The starting design is a nanobody against an anti-anti-sigma factor from Streptomycetaceae, seated across a patch of helix and an adjoining loop. All structures and changes in binding here are computed, not measured in the lab.

Target: MDAPYSFTCTAEVGDDGILALRPRGDIDIAARSVLTHAQLALRPGLRGVHLDFDAVPFMDTTVLRFLSSLHARCSAFAVPLRITGLRPQHHRLLTLAEYRLPTT

Starting nanobody: EVQLVESGGGLVQAGGSLGLSCSASGLTDDFNVMGWYRQAPGKQREFVARISFFGVTKYADTVKGRFTISRDNAKNTVYLQMNSLKPEDTAVYYCSSRTLSLRDYWGQGTLVTVSS

Structure prediction before any mutation:
């Protein structure tokens, strides 16, 4: 049996120099500190950042603050950001907020 | 309570420039799309420009290339830089904010007069 609800986010740099950020669980206010901590792995010199939402069933506006911070850090370090694994509920929230996904 | 406070309106000669600002307070979240509308005497209110929290902009065709919208998310403030002003730009300029719950808030307006 699984443990009671929890939110996690792994941050691992692969051999290709890509930082993979993989949140797991719902993104709400309880996820904020975990997400903030995970993005500390972002550093200059990475070849890219891949944020994969495949394991995130639901997100609220908490994700918007995280995305704003992540974009600012990626821009400051000149590191490209790729986002994948978005579900229809995620797209509805991001569209309402007029968030523009990074290209491809 | 939500308040939008405009400033920067005034009288300016054609060809001149003017900057407007609008500070928002009292919002329960700050991911609003903020913008500017204007209304000249005897005319309908018309869209001027808007900017999302993430910096996505849109402009009315009549102001493209002359007006620039920007925002400071830390201050929850939106700005409209108006260059190459024409007498046709004379209007009351209203700040607007639309929340993610689709509620609209409006400022009281600031008058911009462009003399020929």
């Amino acid at each position: 049996m699984d443990a009671p609800y929890s939110f996690t986010c792994t941050a691992e740099v692969g051999d290709d120099g890509i930082l993979a950020l993989r949140p797991r669980g719902d993104i709400d206010i309880a996820a904020r500190s975990v997400l903030t901590h995970a993005q500390l792995a972002l550093r200059p010199g990475l070849r890219g950042v891949h944020l994969d939402f495949d394991a995130v069933p639901f997100m609220d506006t908490t994700v918007l603050r995280f995305l704003s911070s992540l974009h600012a850090r990626c821009s400051a370090f000149a590191v490209p950001l790729r986002i994948t694994g978005l579900r229809p509920q995620h797209h509805r929230l991001l569209t309402l907020a007029e968030y523009r996904l990074p290209t491809t | 309570e939500v308040q939008l406070v405009e400033s920067g309106g005034g009288l300016v000669q054609a060809g001149g420039s003017l900057g407007l600002s609008c500070s928002a307070s009292g919002l329960t979240d700050d991911f609003n799309v903020m913008g500017w509308y204007r209304q000249a005497p005897g005319k309908q209110r018309e869209f001027v420009a808007r900017i999302s929290f993430f910096g996505v902009t849109k402009y009315a065709d009549t102001v493209k290339g002359r007006f620039t919208i920007s925002r400071d998310n830390a201050k929850n403030t939106v700005y409209l830089q108006m260059n190459s002003l024409k007498p046709e730009d004379t209007a009351v300029y209203y700040c607007s904010s639309r929340t993610l719950s689709l509620r609209d808030y409006w400022g009281q307006g600031t008058l911009v007069t462009v003399s020929s």

Numbering runs sequentially along each chain, not by an antibody scheme. In CDR1, Asp30 forms a salt bridge with the target's Arg65, and Phe31 rests on its Thr61, Leu64 and Arg65. The nanobody's Val33, Arg50 and Ser52 surround the target's loop residue Glu98, with Arg50 pairing with its charge. Phe54 in CDR2 covers the target's Leu64, Ser68 and Tyr99, while Leu100 in CDR3 meets its Leu96 and Ala97. Each design below edits the nanobody and is compared with the parent, the best design so far.

The first design has leucine in place of Phe31 and isoleucine in place of Val56. Predicted binding is reduced, and no reliable pose emerges. Leucine may cover the target's helix less fully than the ring, though the edit at Val56, which grazes the target's Glu98 and Arg100, could also contribute.

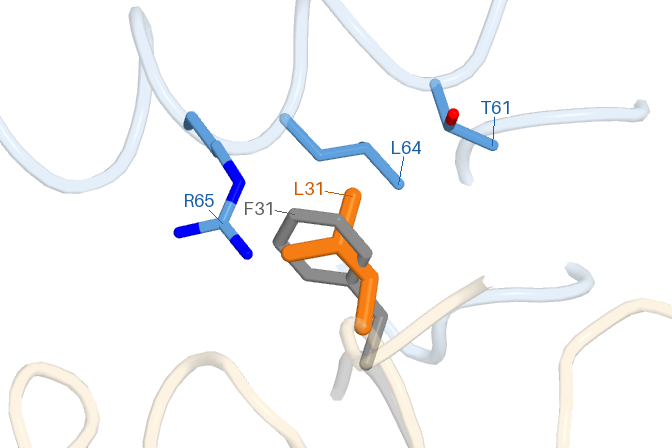
Leucine in place of Phe31, with the old side chain gray, the new one orange and the target's Thr61, Leu64 and Arg65 blue. In every panel, a dashed line is a polar contact in that particular model; the text goes by what most predictions agree on, which may be fewer bonds.

Leucine in place of Phe54 is predicted to be damaging. The pose becomes uncertain although the side chain stays hydrophobic, suggesting that the target's Leu64, Ser68 and Tyr99 suit a broad, flat ring.

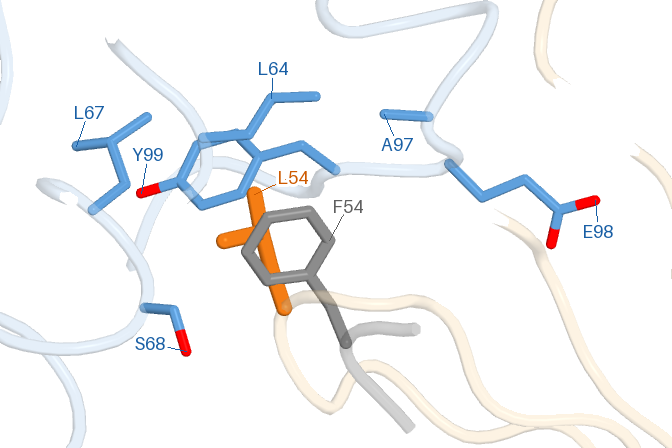
Leucine in place of Phe54, near the target's Leu64, Ser68 and Tyr99.

With phenylalanine in place of Lys58, predicted binding is improved, and this design becomes the parent. The lysine has no stable contact, and the ring only brushes the target's Glu98. The benefit may be indirect: Arg50 now lies against Glu98 as well as pairing with it, and Leu102 settles on the target's Leu96.

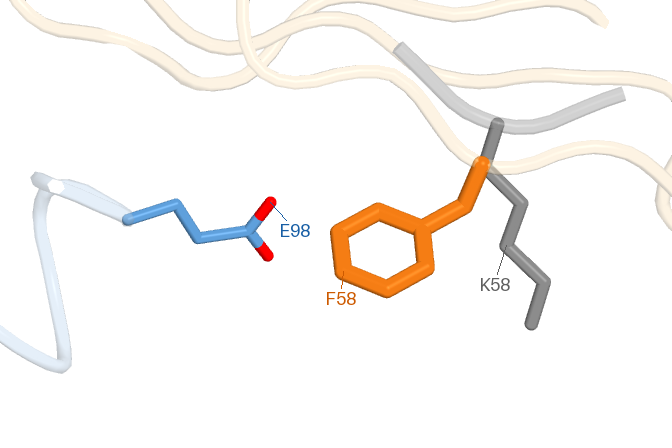
Phenylalanine in place of Lys58, beside the target's Glu98.

Proline in place of Ser52, with tyrosine in place of Phe54, lowers predicted affinity. In the parent, Ser52 hydrogen-bonds to the backbone of the target's Glu98. Proline lacks the hydroxyl for this, while tyrosine brings one to a largely nonpolar contact. Either could explain the unresolved pose.

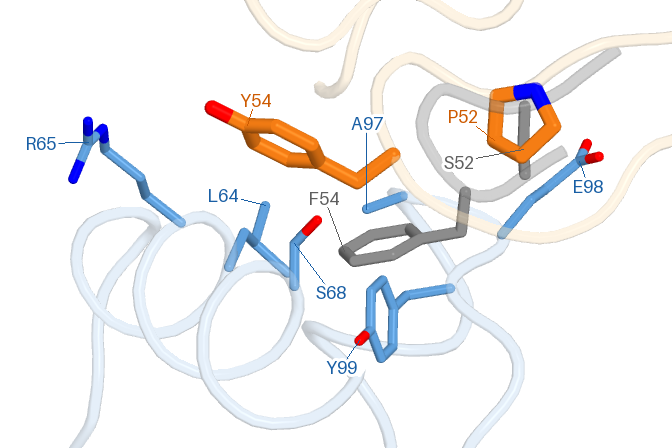
Proline in place of Ser52 and tyrosine in place of Phe54, near the target's Leu64, Ser68, Glu98 and Tyr99.

Tryptophan in place of Phe58 and glutamate in place of Arg98 are together predicted to be very damaging. Neither original residue has a firm contact to account for the loss of a clear pose. A new negative charge near the target's Glu98 is one possible cause, and the larger ring is another.

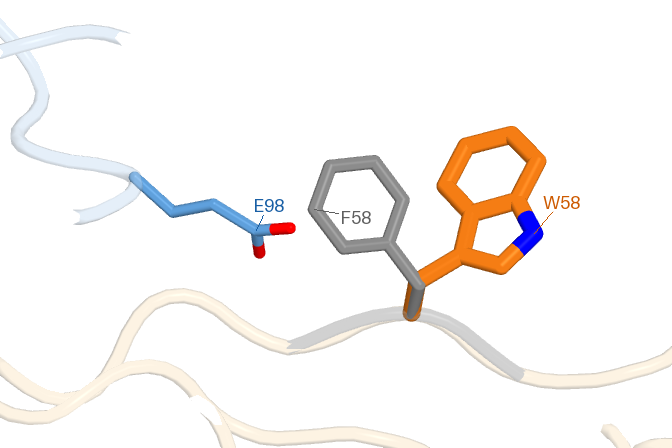
Tryptophan in place of Phe58, laid onto the parent's pose beside the target's Glu98.

The next design has tryptophan in place of Asp30, histidine in place of Val33 and aspartate in place of Val56. Predicted affinity is much lower, with no dependable placement. The edits remove the charge partner of the target's Arg65 and make polar the side chains lying against its Glu98 and Arg100. Their effects cannot be separated.

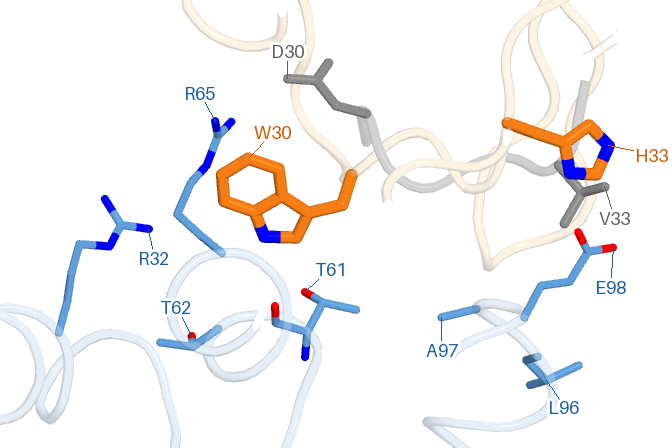
Tryptophan in place of Asp30 and histidine in place of Val33, near the target's Arg65 and Glu98.

Asparagine in place of Arg98 sharply reduces predicted binding and leaves the pose in doubt. The parent's contacts do not explain this, since the arginine holds none consistently. Its positive charge may complement the target's Glu98, or it may support the shape of CDR3.

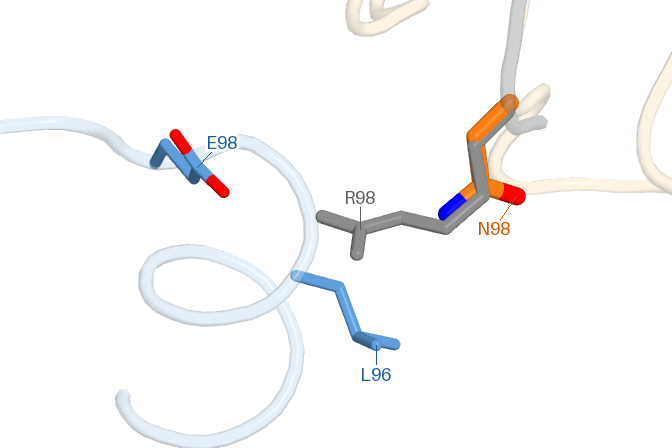
Asparagine in place of Arg98, laid onto the parent's pose near the target's Leu96 and Glu98.

With tryptophan in place of Asp29, methionine in place of Phe53 and valine in place of Leu100, predicted binding is greatly reduced, and the nanobody finds no convincing seat. Valine may be too short to reach the target's Leu96 and Ala97. Asp29 has no lasting contact and Phe53 only skims the target's Arg65 and Ser68, but neither edit can be ruled out.

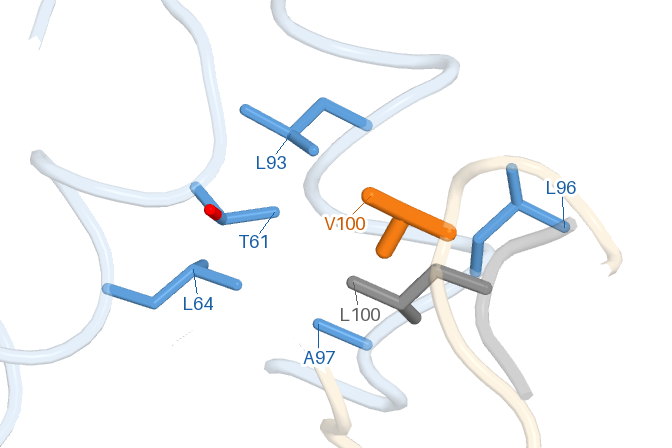
Valine in place of Leu100, near the target's Leu96 and Ala97.

Histidine in place of Asp29, threonine in place of Asp30 and glycine in place of Arg50 give far lower predicted affinity. The side chains that form salt bridges with the target's Arg65 and Glu98 are both gone, a plausible reason why no firm pose remains.

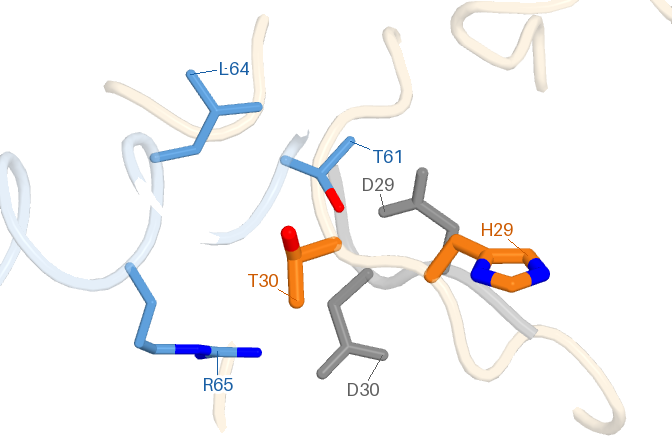
Histidine in place of Asp29 and threonine in place of Asp30, laid onto the parent's pose near the target's Arg65.

Leucine in place of Ser52 is predicted to be highly damaging, and the pose is again unreliable. Leucine cannot hydrogen-bond through its side chain to the backbone of the target's Glu98, and it probably crowds a space suited to serine.

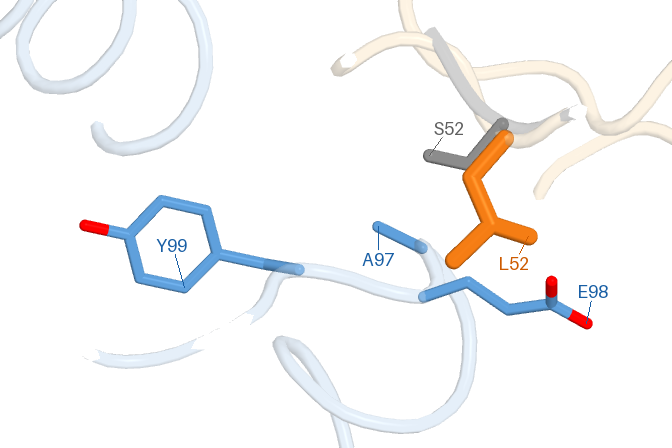
Leucine in place of Ser52, laid onto the parent's pose near the target's Ala97, Glu98 and Tyr99.

Isoleucine in place of Val33, with arginine in place of Asp104, is predicted to be advantageous, and both edits pass to the new parent. Isoleucine extends the contact from the target's Glu98 to its Ala97, while position 104 has no steady partner before or after. Phe53 now rests on the target's Ser68, Phe54 reaches its Leu67, and Arg98 hydrogen-bonds to its Leu96 backbone, although Leu102 loosens from Leu96. Neither edit can be credited alone.

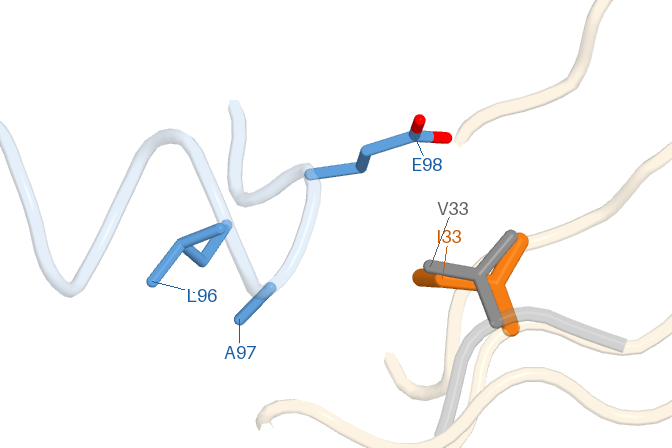
Isoleucine in place of Val33, beside the target's Leu96, Ala97 and Glu98.

Valine in place of Phe31 and threonine in place of Phe53 lower predicted affinity steeply. Short, branched side chains replace rings that lie along the target's helix from Thr61 to Ser68, and the lost coverage may be why the pose fails to settle.

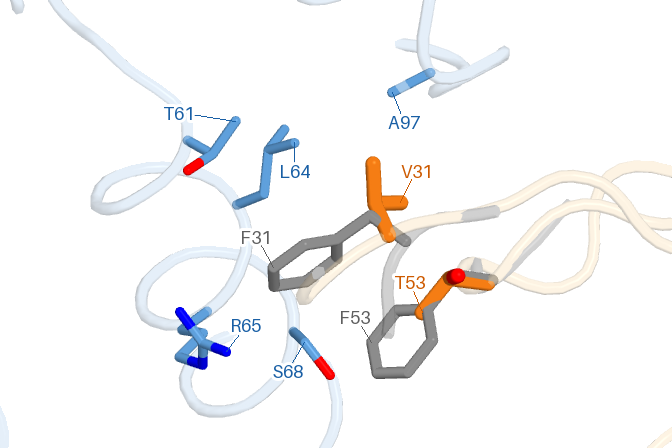
Valine in place of Phe31 and threonine in place of Phe53, laid onto the parent's pose near the target's Thr61, Leu64, Arg65 and Ser68.

With leucine in place of Arg50 and glycine in place of Ser52, predicted binding is much reduced. Neither the salt bridge to the target's Glu98 nor the hydrogen bond to its backbone is possible, which likely explains the ill-defined pose.

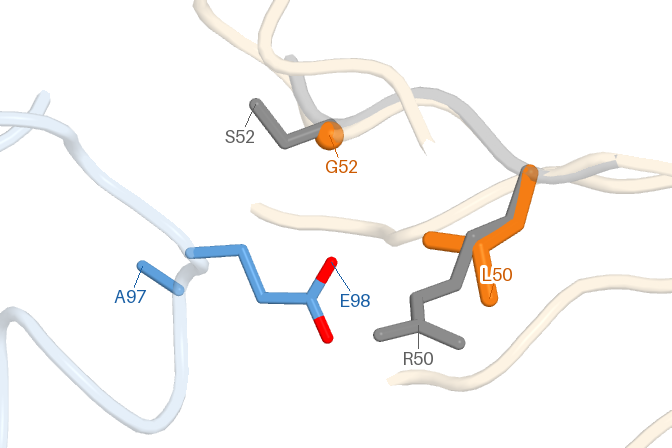
Leucine in place of Arg50 and glycine in place of Ser52, laid onto the parent's pose near the target's Ala97 and Glu98.

Aspartate in place of Arg50, asparagine in place of Phe53 and arginine in place of Leu102 are predicted to be severely damaging, with no trustworthy pose. Aspartate would be expected to repel the target's Glu98. The other edits remove a ring from the target's Ser68 and put a charge beside its Leu96, so the cause may be shared.

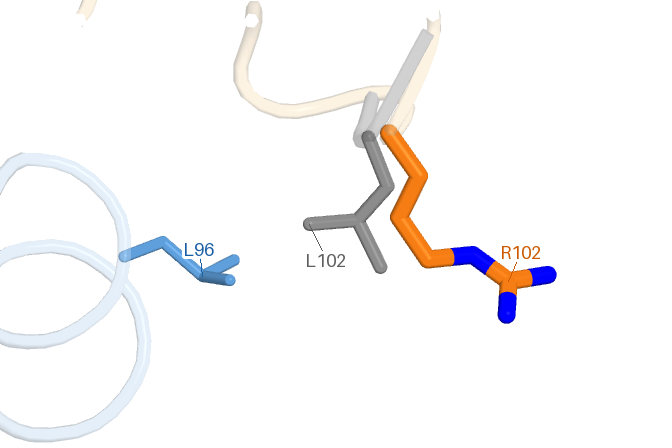
Arginine in place of Leu102, laid onto the parent's pose beside the target's Leu96.

Asparagine in place of Val56 leaves predicted binding essentially unchanged, and the parent is kept. Asparagine preserves the contact with the target's Arg100 and adds a hydrogen bond to its Glu98 backbone. That bond may only repay the cost of drawing an amide out of water.

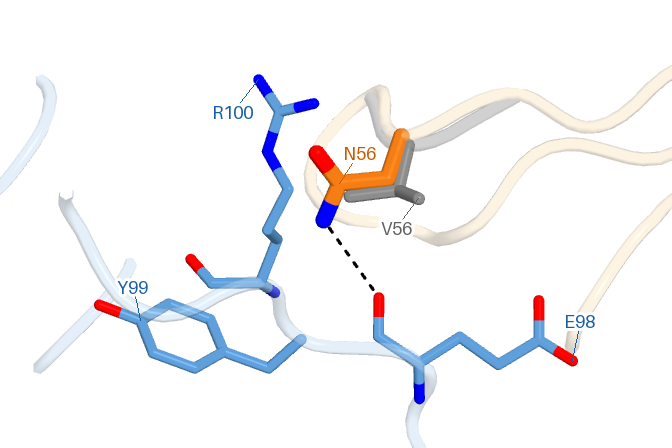
Asparagine in place of Val56, near the target's Glu98, Tyr99 and Arg100.

Valine in place of Ile33, histidine in place of Phe53 and isoleucine in place of Thr57 greatly improve predicted binding, and all are carried forward. Histidine keeps a ring beside the target's Ser68 and adds a hydrogen bond to it. Restoring valine gives up the target's Ala97, Leu102 regains its Leu96, and position 57 still has no stable contact. The hydrogen bond is an appealing explanation, but this design does not isolate it.

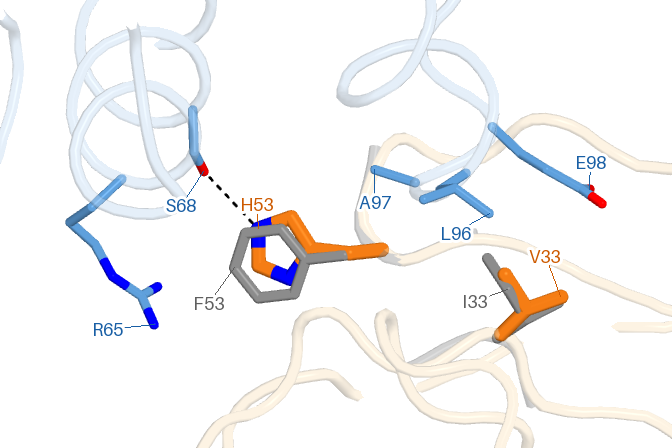
Valine in place of Ile33 and histidine in place of Phe53, near the target's Ser68, Ala97 and Glu98.

With serine in place of His53, predicted affinity is far lower. The hydrogen bond to the target's Ser68 disappears and the nanobody shifts. Polarity alone seems insufficient here, probably because serine lacks the ring's reach.

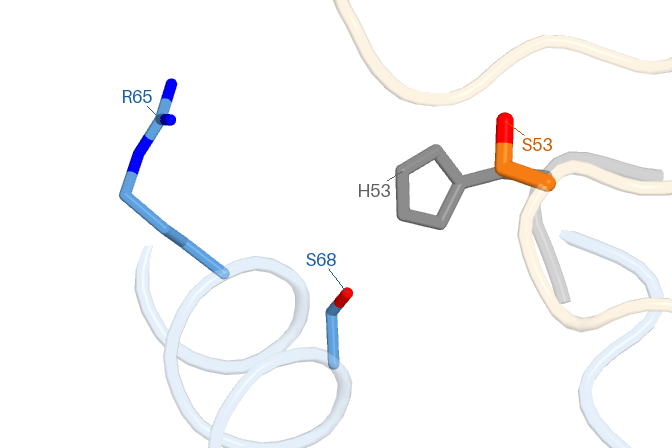
Serine in place of His53, near the target's Arg65 and Ser68.

The best design overall is therefore the one carrying His53, Ile57, Phe58 and Arg104. Its modelled interface is confident, and its predicted binding is greatly improved over the start.

Final nanobody: EVQLVESGGGLVQAGGSLGLSCSASGLTDDFNVMGWYRQAPGKQREFVARISHFGVIFYADTVKGRFTISRDNAKNTVYLQMNSLKPEDTAVYYCSSRTLSLRRYWGQGTLVTVSS

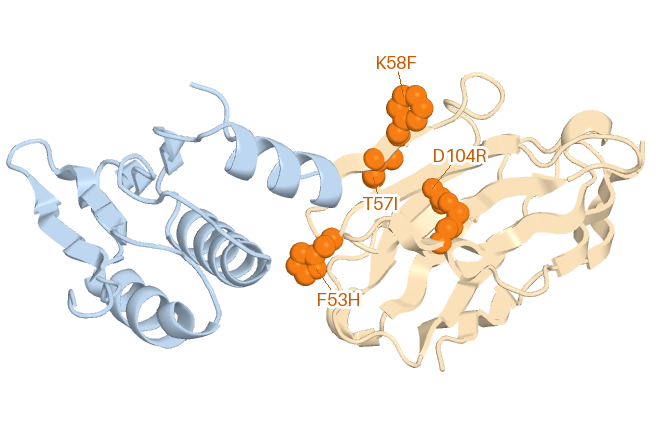
The final complex, with the target pale blue, the nanobody pale orange and side chains that differ from the start as orange spheres.

The predictions favor a binder that surrounds the target's Glu98. In the final design, Arg50 and Arg98 form salt bridges with it, the small Ser52 hydrogen-bonds to its backbone, and Val33 lies alongside. On the target's helix, they favor phenylalanine at binder position 54 over Leu64, Leu67, Ser68 and Tyr99, and histidine at 53 to bond with Ser68. Phenylalanine at 58 helps at the edge of the site.

Keeping Phe31 and Asp30 against the target's Leu64 and Arg65, and Leu100 and Leu102 against its Leu96, also looks favorable, though these were only edited in combination. Binder position 56 tolerates valine or asparagine. The predictions argue against shrinking the rings along the helix, adding bulk at 52, or removing positive charge near the target's Glu98.